Target, DNA-directed RNA polymerase III subunit RPC9 from Araneoidea (possibly a single domain): MHPDATDPYAQIKNELINRSGESSQQEIRKLLSGEELGSRKPSELLRNMKRHAESLNVDNKLMTKLFLQHLPSSVQTILAAVSDLTLDKAADIADRILEVSPSPIETFSVSNKKEQP

Starting antibody Fv, with heavy (HC) and light (LC) chains each numbered sequentially: VH: EVQLVESGGGVVQPGGSLRLSCVASGFTFRYSMINWVRQAPGKGLEWVAFVLLGVDLIYYAESVRGRFTISRDDSKNTVFLQMDSLRPEDTAIYYCAKTQFIRVGNDVVMVLGHWGQGTLVTVSS VL: QSALTQPASVSGSPGQSITISCTGTTSDIGGSDYVSWYQQHPGKAPKAIIFDVSKRLSGISNRFSGSKFGNTASLTISGLQAEDEADYYCAAYARGKGVLFGGGTKVTVL

Here is the predicted structure of the unmutated complex.
């Protein structure tokens, strides 16, 4: 849910900043703002997030929330049905949903390349 | 050409069991999201369950949880719906439907884009 | 689970426009990932016509359009034709609830 005036990461951001020294600020920024998922696999994104979080003492529950925020909302909706979701399971499911080869995700374009006006 | 063919419907008494089959072709089965959707005579659509293949995530509607079980045979591209403790209100045409994942900009959206023609289950004494 | 409310029926004359509403809760429609619409002719399986609120599936006439405001999604059929006579269902993938369907709307072409 996206409240109009509320940053969904506000409490998490404040906790990370308050727990960190100044030398860790770049790693916090990378973790919170993150690289967009883009064309990479969710598992690759997770590995990068774990690397940035290594010095920050972030527990698995917090990492899971941060990781999910980087995924498409459809993937988050499916993952909400999973009992006892772990980071590795979440990444595996996300990889499978978003992977091109096994069940190609169709691309919709407003101007459709075949019928561009 | 995505194709989904349901079979296994029939007439059973209350408390009985049936197993439905959904045979899939024309797409990569291994990672697909397959749904069961039913429609009682003269009534609307009711989602029953889905399975996300490959990671074995299965989720059931509350009305069937504990009575219906999804399984599969990957070598035959088949999803099964085992229906136990059947009730008259389970009488319906049962469709299997594939979730279609569509990339829109930076998002991925979902729709039930492919449907079989259904198989009729009648539960009556 | 039918948690989405649609009118039971809507009618129109050929050439007119009609609109079918689909109302849910904030968690079902307002915060739902996606709203889709399905057309079902008598004796046939449903067919997806609209996804992501307003986008048409391949091969679907531009007479079909969709929109959403707040917790209500709408399907509009313009230039109504006899073949549009069918049942129409809205649906949403809802967090922790699977797929929610509306109760369905019978469209009659007069």
């Amino acid at each position: 849910m996206h409240p109009d005036a509320t940053d969904p990461y506000a409490q998490i951001k404040n906790e990370l900043i308050n727990r960190s020294g100044e030398s860790s600020q770049q790693e916090i920024r990378k973790l919170l703002s993150g690289e967009e998922l883009g064309s990479r696999k969710p598992s690759e994104l997770l590995r990068n997030m774990k690397r940035h979080a290594e010095s920050l003492n972030v527990d698995n529950k917090l990492m899971t929330k941060l990781f999910l925020q980087h995924l498409p909302s459809s993937v988050q909706t499916i993952l909400a049905a999973v009992s006892d979701l772990t980071l590795d399971k979440a990444a595996d499911i996300a990889d499978r949903i978003l992977e091109v080869s096994p069940s190609p995700i169709e691309t919709f374009s407003v101007s459709n390349k075949k019928e561009q006006p | 050409e995505v194709q989904l063919v349901e079979s296994g419907g029939g007439v059973v008494q209350p408390g009985g069991s049936l197993r439905l089959s959904c045979v899939a072709s024309g797409f990569t089965f291994r990672y697909s999201m397959i749904n069961w959707v039913r429609q009682a005579p003269g009534k609307g659509l009711e989602w029953v369950a889905f399975v996300l293949l490959g990671v074995d995530l299965i989720y059931y509607a509350e009305s069937v949880r504990g009575r219906f079980t999804i399984s599969r045979d990957d070598s035959k591209n088949t999803v099964f719906l085992q229906m136990d403790s059947l009730r008259p209100e389970d009488t319906a045409i049962y469709y299997c439907a594939k979730t279609q994942f569509i990339r829109v900009g930076n998002d991925v959206v979902m729709v039930l884009g492919h449907w079989g023609q259904g198989t009729l289950v009648t539960v009556s004494s | 689970q039918s948690a989405l409310t649609q009118p039971a029926s809507v009618s129109g004359s050929p050439g007119q426009s009609i609109t079918i509403s689909c109302t849910g809760t904030t968690s079902d429609i307002g915060g739902s990932d996606y709203v889709s619409w399905y057309q079902q002719h008598p004796g046939k399986a449903p067919k997806a016509i609209i996804f992501d609120v307003s986008k048409r599936l391949s091969g679907i006439s531009n007479r079909f359009s969709g929109s959403k405001f707040g917790n209500t999604a709408s399907l509009t059929i313009s230039g109504l034709q006899a073949e549009d006579e069918a049942d129409y269902y809205c649906a949403a993938y809802a967090r922790g609830k699977g797929v929610l369907f509306g109760g369905g709307t019978k469209v009659t072409v007069l």

Nothing here is measured: every structure and every effect on binding is a computed prediction.

## Candidate 1: CDR-L1 and CDR-L2

LC Tyr34His with LC Leu57Pro is a predicted improvement on the starting design. LC Tyr34 hydrogen-bonds to the backbone of target Ser74, whereas the smaller histidine only grazes target Ser73. LC Leu57 has no lasting contact, but proline lays its nonpolar ring against target Phe108 and Val110. The binder also repositions, and HC Gln100 and Phe101 gain hydrogen bonds to target Ser103. Neither mutation can be credited alone, and both carry forward.

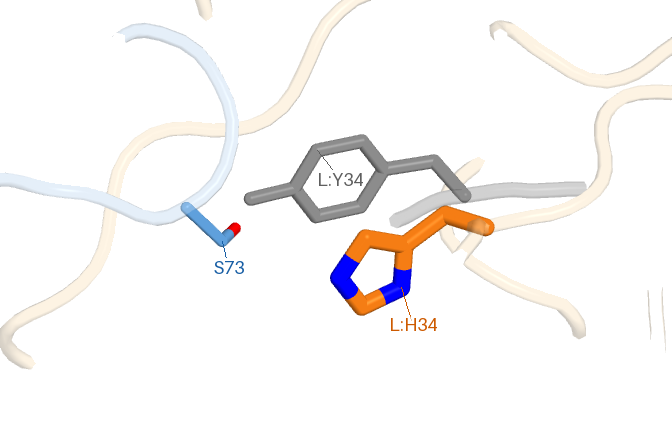
LC Tyr34His near target Ser73, with the old side chain gray and overlaid on the new pose, the new one orange and the target blue. Throughout, dashed lines are the polar contacts of just the one model drawn; the text counts only contacts that most of the models share.

## Candidate 2: CDR-H3 and CDR-L3

With HC Arg103Val and LC Gly96Leu, predicted binding falls sharply. Beforehand, HC Arg103 pairs backbone to backbone with target Ser103, and LC Gly96 brushes target Thr77, Ala80 and Ala81. The mutant cannot be placed reliably, so its contacts offer no explanation, though leucine may be too large for the glycine's space. Both mutations are dropped.

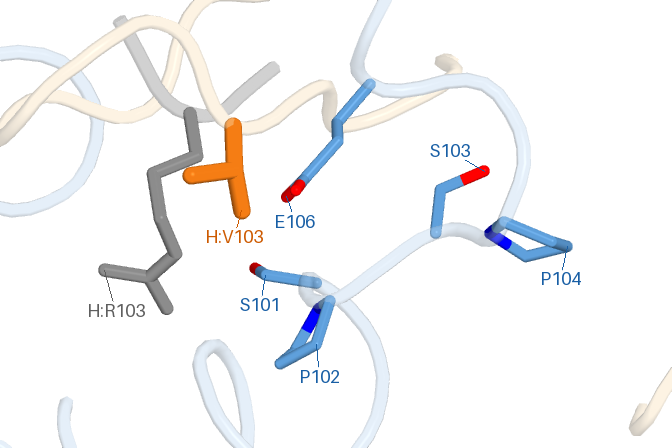
HC Arg103Val beside target Ser101, Pro102, Ser103 and Pro104.

## Candidate 3: CDR-H1 and CDR-L3

Introducing HC Gly26Arg and LC Arg95Val is expected to leave binding about the same. HC position 26 stays clear of the target with either residue. LC Arg95 lies against target Gln76, Thr77 and Ala80, while the shorter valine keeps only Thr77, suggesting that arginine's reach is dispensable. The best design so far is unchanged.

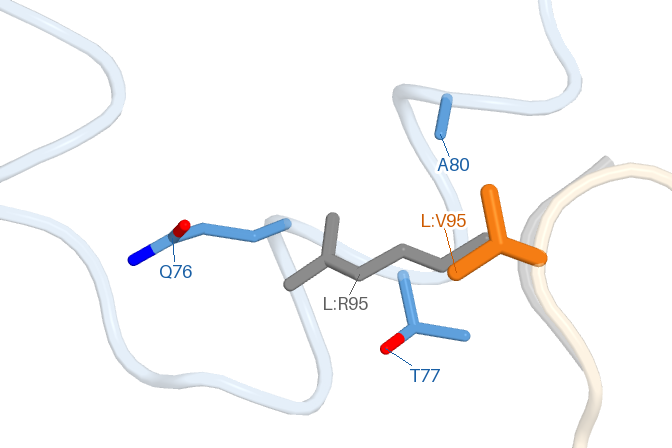
LC Arg95Val with target Gln76, Thr77 and Ala80.

## Candidate 4: CDR-H2

Given HC Leu52Tyr and HC Tyr59Arg, the binder is predicted to bind far worse. HC Leu52 rests on target Ile97 and HC Tyr59 on target Ala81, both nonpolar contacts. No dependable binding mode emerges for the mutant. A bulky ring might crowd the first site, or a charge might suit the second poorly. Neither mutation is kept.

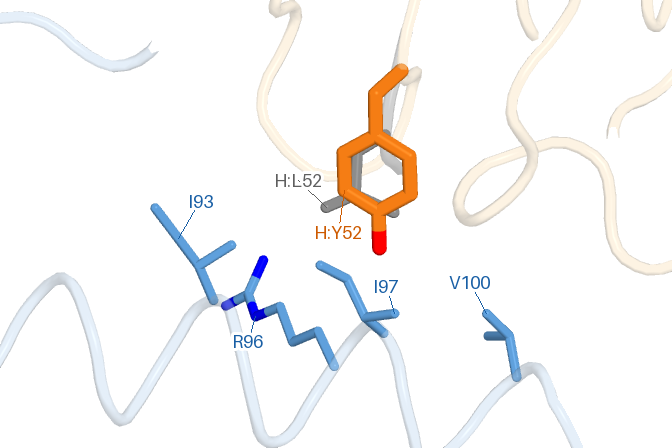
HC Leu52Tyr among target Ile93, Arg96, Ile97 and Val100.

## Candidate 5: CDR-H3

HC Val104Ile and HC Gly113Leu render the binder more potent in the prediction. The old residues only skim target Ile105 and Phe108, respectively. Now HC Ile104 sits against target Pro104, and HC Leu113 against target Phe108.

As the binder resettles, HC Ile102 gains target Pro104 and Thr107, HC Gln100 trades target Phe108 for Thr107, and the Ser103 hydrogen bonds gained in candidate 1 disappear. Added nonpolar packing plausibly outweighs that loss. Both mutations join the best design so far.

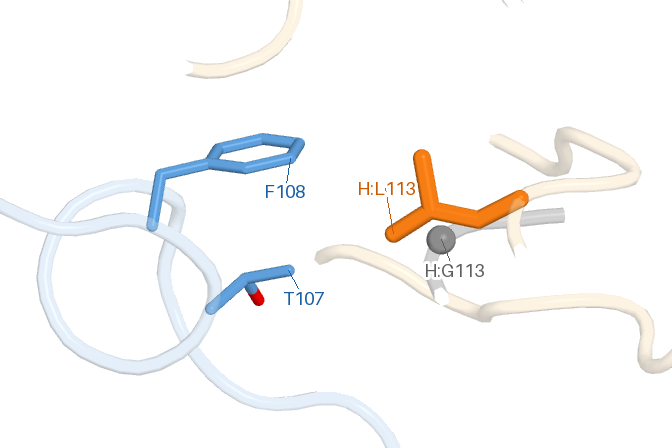
HC Gly113Leu next to target Thr107 and Phe108.

## Candidate 6: CDR-H2 and CDR-H3

Edited by HC Tyr59Leu and HC Phe101Gly, the binder is expected to bind much less strongly. Leucine preserves the contact with target Ala81. HC Phe101, however, covers target Ile97 and Ser101, and glycine hardly reaches target Val100 and Ser101. The binder shifts, and HC Arg103 and Val108 lose target Ser101. The missing ring is the likelier cause, and the pair is discarded.

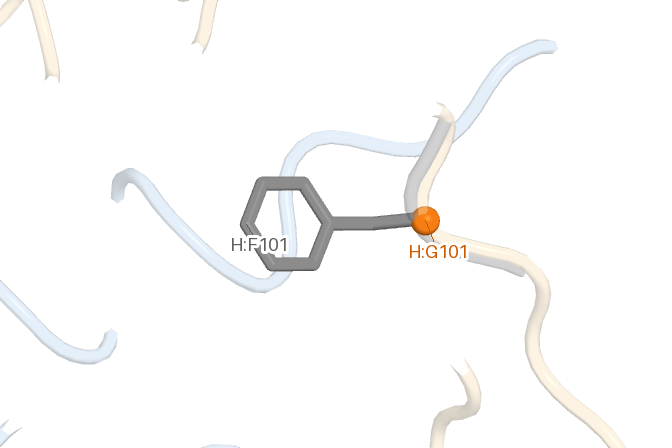
HC Phe101Gly, with the old binder overlaid on the new pose and no target residue near enough to draw.

## Candidate 7: CDR-H3 and CDR-L1

HC Met110Tyr with LC His34Val is a large predicted regression from the best design so far. Tyrosine keeps methionine's contacts with target Ser74 and Ile78. LC His34 by now hydrogen-bonds to target Ser73 and the Ser74 backbone, which valine's side chain cannot do. Losing those bonds may explain the drop, although the bulkier tyrosine could contribute. Neither mutation carries forward.

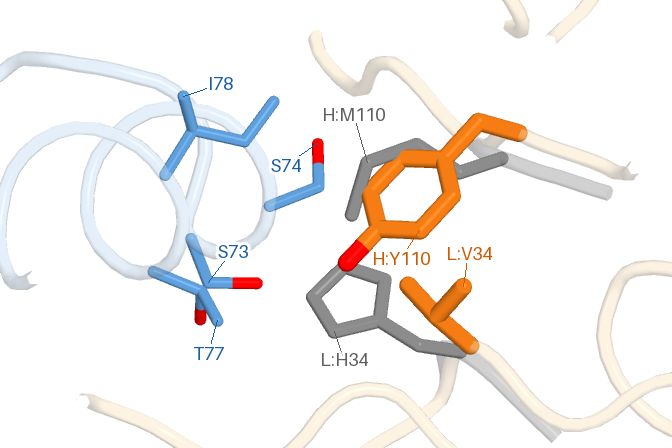
HC Met110Tyr and LC His34Val around target Ser73, Ser74, Thr77 and Ile78.

## Candidate 8: CDR-H3 and CDR-L3

With HC Gln100Arg and LC Arg95Pro, computed binding goes down steeply. Beforehand, HC Gln100 touches target Thr107, while LC Arg95 hydrogen-bonds to target Gln76 and lies against Thr77. The mutant's placement is too uncertain to read. Since valine is tolerated at LC 95, proline's backbone constraint or the new HC charge seems a likelier cause than the missing arginine. Both are dropped.

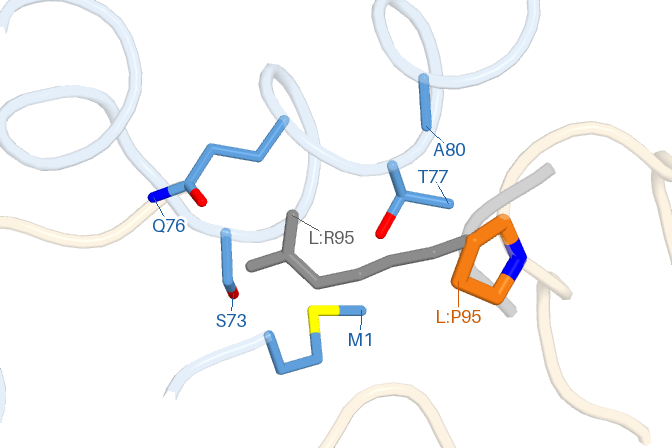
LC Arg95Pro near target Ser73, Gln76, Thr77 and Ala80.

## Candidate 9: CDR-H2 and CDR-H3

Introducing HC Leu52Tyr and HC Arg103Tyr is predicted to lower binding greatly. The mutations replace a leucine resting on target Ile97 and an arginine that touches target Ser101 and hydrogen-bonds to the backbone at Leu98 and Pro102. No trustworthy complex results. Each position has also changed in an earlier unfavorable pair, so either could be responsible. The best design so far stands.

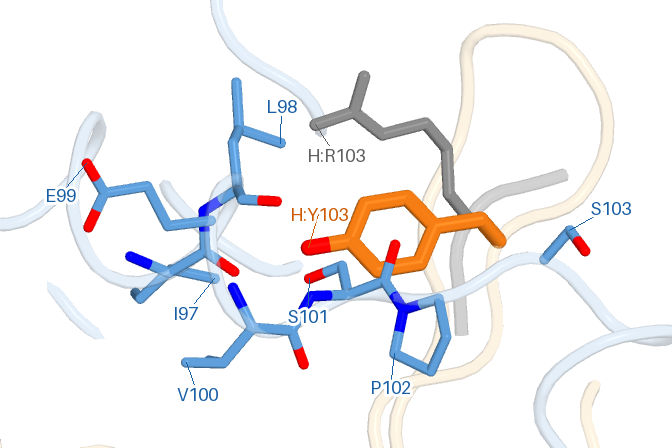
HC Arg103Tyr, overlaid on the earlier design's pose, along target Ile97 to Ser103.

## Candidate 10: CDR-H3 and CDR-L2

Given HC Ile102Ser and LC Pro57Asp, the binder will likely bind worse, according to the prediction. HC Ile102 spans target Pro104, Thr107 and Phe108, and LC Pro57 also meets Phe108. Serine instead contacts target Ile105, which aspartate only grazes. Polar side chains appear to serve this largely nonpolar patch poorly, and neither is retained.

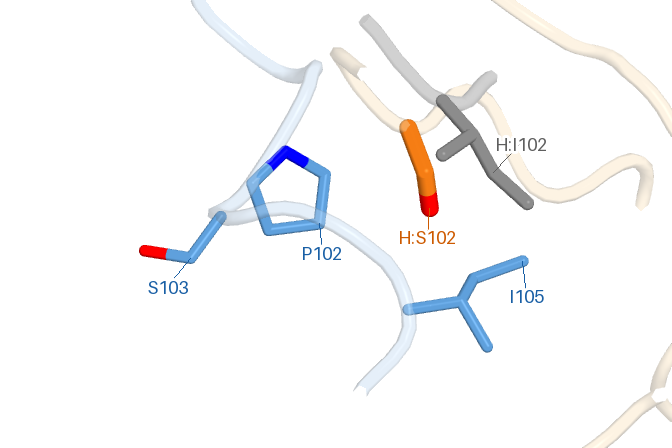
HC Ile102Ser near target Pro102, Ser103 and Ile105, with the old binder overlaid on the new pose.

## Candidate 11: CDR-H1 and CDR-H2

HC Tyr31Phe and HC Leu52Arg render the modelled binder far less potent. HC Tyr31 lies against target Arg96 and Val100, and HC Leu52 against target Ile97. The mutant finds no convincing position. Removing a hydroxyl is the milder change, so suspicion falls on placing a positive charge by nonpolar Ile97 and positive Arg96. The pair is set aside.

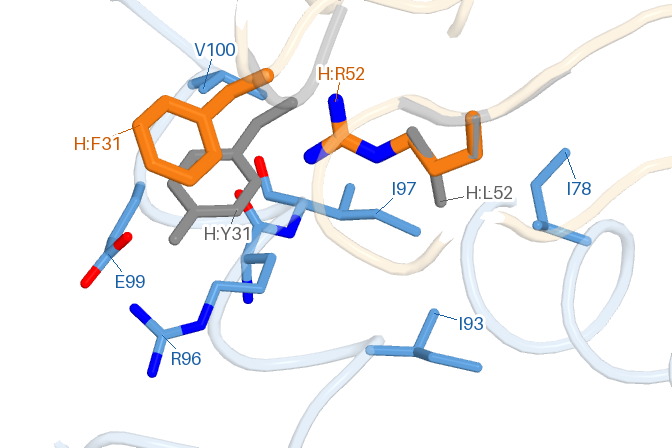
HC Tyr31Phe and HC Leu52Arg, overlaid on the earlier design's pose, near target Ile93, Arg96, Ile97 and Val100.

## Candidate 12: CDR-H1 and CDR-H2

Edited by HC Met33Leu and HC Leu52Met, the binder is predicted to bind more strongly. Leucine at HC 33 loosens the contact with target Ile78, but HC Met52 extends beyond target Ile97 to Ile93 and Arg96. HC Phe50 also gains target Ala81, and HC Asp56 forms a salt bridge with target Lys89. Flexible, uncharged methionine may fit where tyrosine and arginine do not, though its effect is not isolated. Both mutations carry forward.

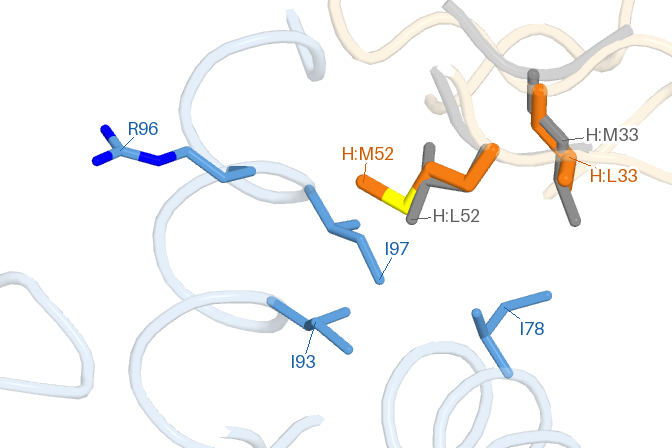
HC Leu52Met and HC Met33Leu with target Ile78, Ile93, Arg96 and Ile97.

## Candidate 13: CDR-H1 and CDR-L2

HC Leu33Asn with LC Ser58Asp is predicted to fall far behind the best design so far. Asparagine gives up leucine's light touch on target Ile78. Aspartate keeps serine's contact with target Phe108, but brings a charge to the ring. The salt bridge to target Lys89 and the contact between HC Phe50 and target Ala81 vanish. Added polarity at either site could be the cause, and both mutations are dropped.

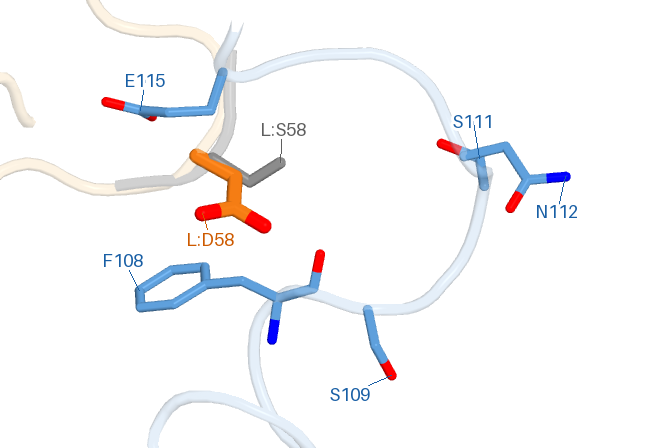
LC Ser58Asp beside target Phe108, Ser109, Ser111 and Asn112.

## Candidate 14: CDR-H3 and CDR-L2

With HC Phe101Met and LC Ser58Glu, predicted binding drops markedly. Methionine retains target Ile97 and Ser101 but loses Ile78, which the ring reaches. Glutamate keeps target Phe108 and adds Asn112, yet the salt bridge to target Lys89 breaks. Both the lost ring and the acid beside Phe108 echo earlier setbacks. Neither mutation is kept.

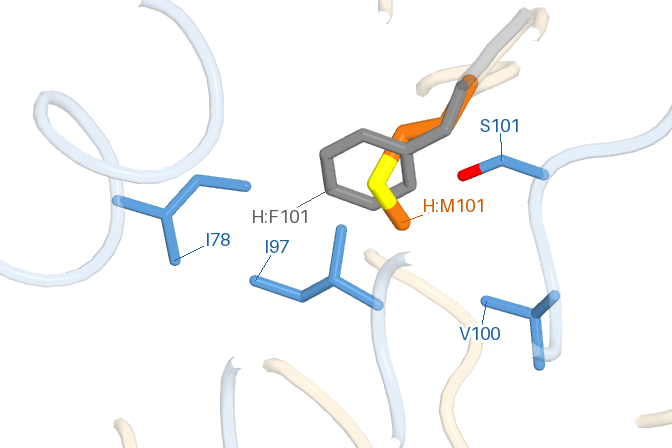
HC Phe101Met among target Ile78, Ile97, Val100 and Ser101.

## Candidate 15: CDR-H2

Introducing HC Asp56Ile and HC Leu57Met is expected to lower binding substantially. Isoleucine still touches target Lys89 but cannot pair with its charge. Methionine adds target Ile78 and Ile93 to leucine's contact with Val82, while HC Met52 and Val55 lose Ile93. The new packing seems to displace existing contacts without making up for the salt bridge. The pair is discarded.

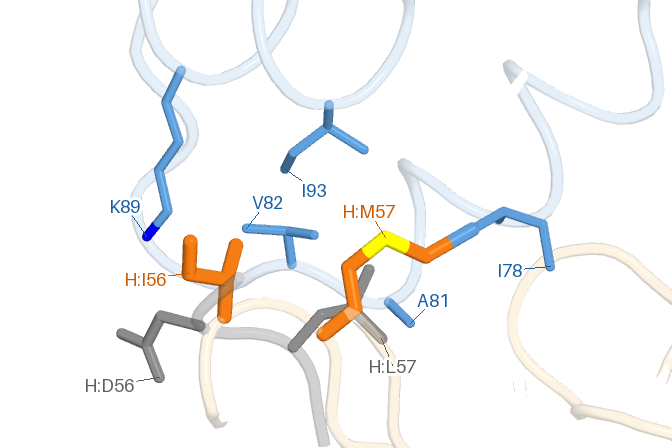
HC Leu57Met and HC Asp56Ile near target Ile78, Val82, Lys89 and Ile93.

## Candidate 16: CDR-H2 and CDR-H3

Given HC Leu57Phe and HC Phe101Glu, the binder is predicted to bind worse. HC Phe57 reaches beyond target Val82 to Leu85, Lys89 and Ile93. HC Glu101 forms a salt bridge with target Arg96 and touches Val100, but abandons Ile78, Ile97 and Ser101. The binder moves, and HC Phe50 loses target Ile78 and Ala81. The new contacts apparently cannot replace that nonpolar packing, and neither mutation is retained.

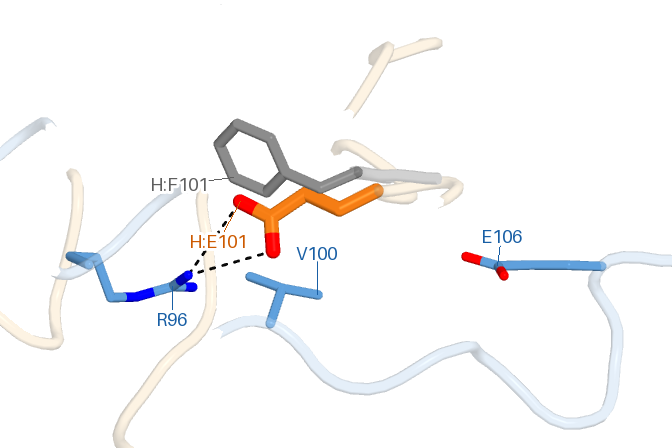
HC Phe101Glu with target Arg96, Val100 and Glu106, the old binder overlaid on the new pose.

## What the predictions favor

Candidate 12 is the best overall, combining LC Tyr34His and Leu57Pro with HC Met33Leu, Leu52Met, Val104Ile and Gly113Leu. It is predicted to bind far better than the starting design, with moderate confidence in the modelled interface.

Final sequence: VH: EVQLVESGGGVVQPGGSLRLSCVASGFTFRYSLINWVRQAPGKGLEWVAFVMLGVDLIYYAESVRGRFTISRDDSKNTVFLQMDSLRPEDTAIYYCAKTQFIRIGNDVVMVLLHWGQGTLVTVSS VL: QSALTQPASVSGSPGQSITISCTGTTSDIGGSDHVSWYQQHPGKAPKAIIFDVSKRPSGISNRFSGSKFGNTASLTISGLQAEDEADYYCAAYARGKGVLFGGGTKVTVL

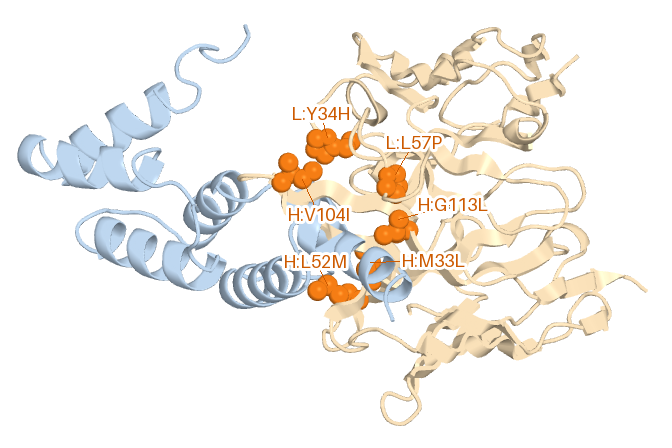
The final complex, with the target pale blue, the binder pale orange and the mutated side chains as orange spheres.

Because mutations come in pairs, individual preferences are inferences. The predictions favor nonpolar coverage of two target patches. Around target Ile78, Ala81, Val82, Ile93 and Ile97, they favor aromatic residues at HC 50, 59 and 101, flexible methionine at HC 52 and leucine at HC 57. Around target Pro104, Thr107 and Phe108, they favor isoleucine at HC 102 and 104, leucine at HC 113 and proline at LC 57.

Among polar residues, they favor keeping HC Asp56 opposite target Lys89 and HC Arg103 along target Ser101 and Pro102. They also favor histidine at LC 34, although its hydrogen bonds do not persist in the final model. LC 95 accepts arginine or valine.

The predictions argue against acids beside target Phe108, tyrosine or arginine at HC 52, proline at LC 95 and giving up the ring of HC Phe101, even for a new salt bridge.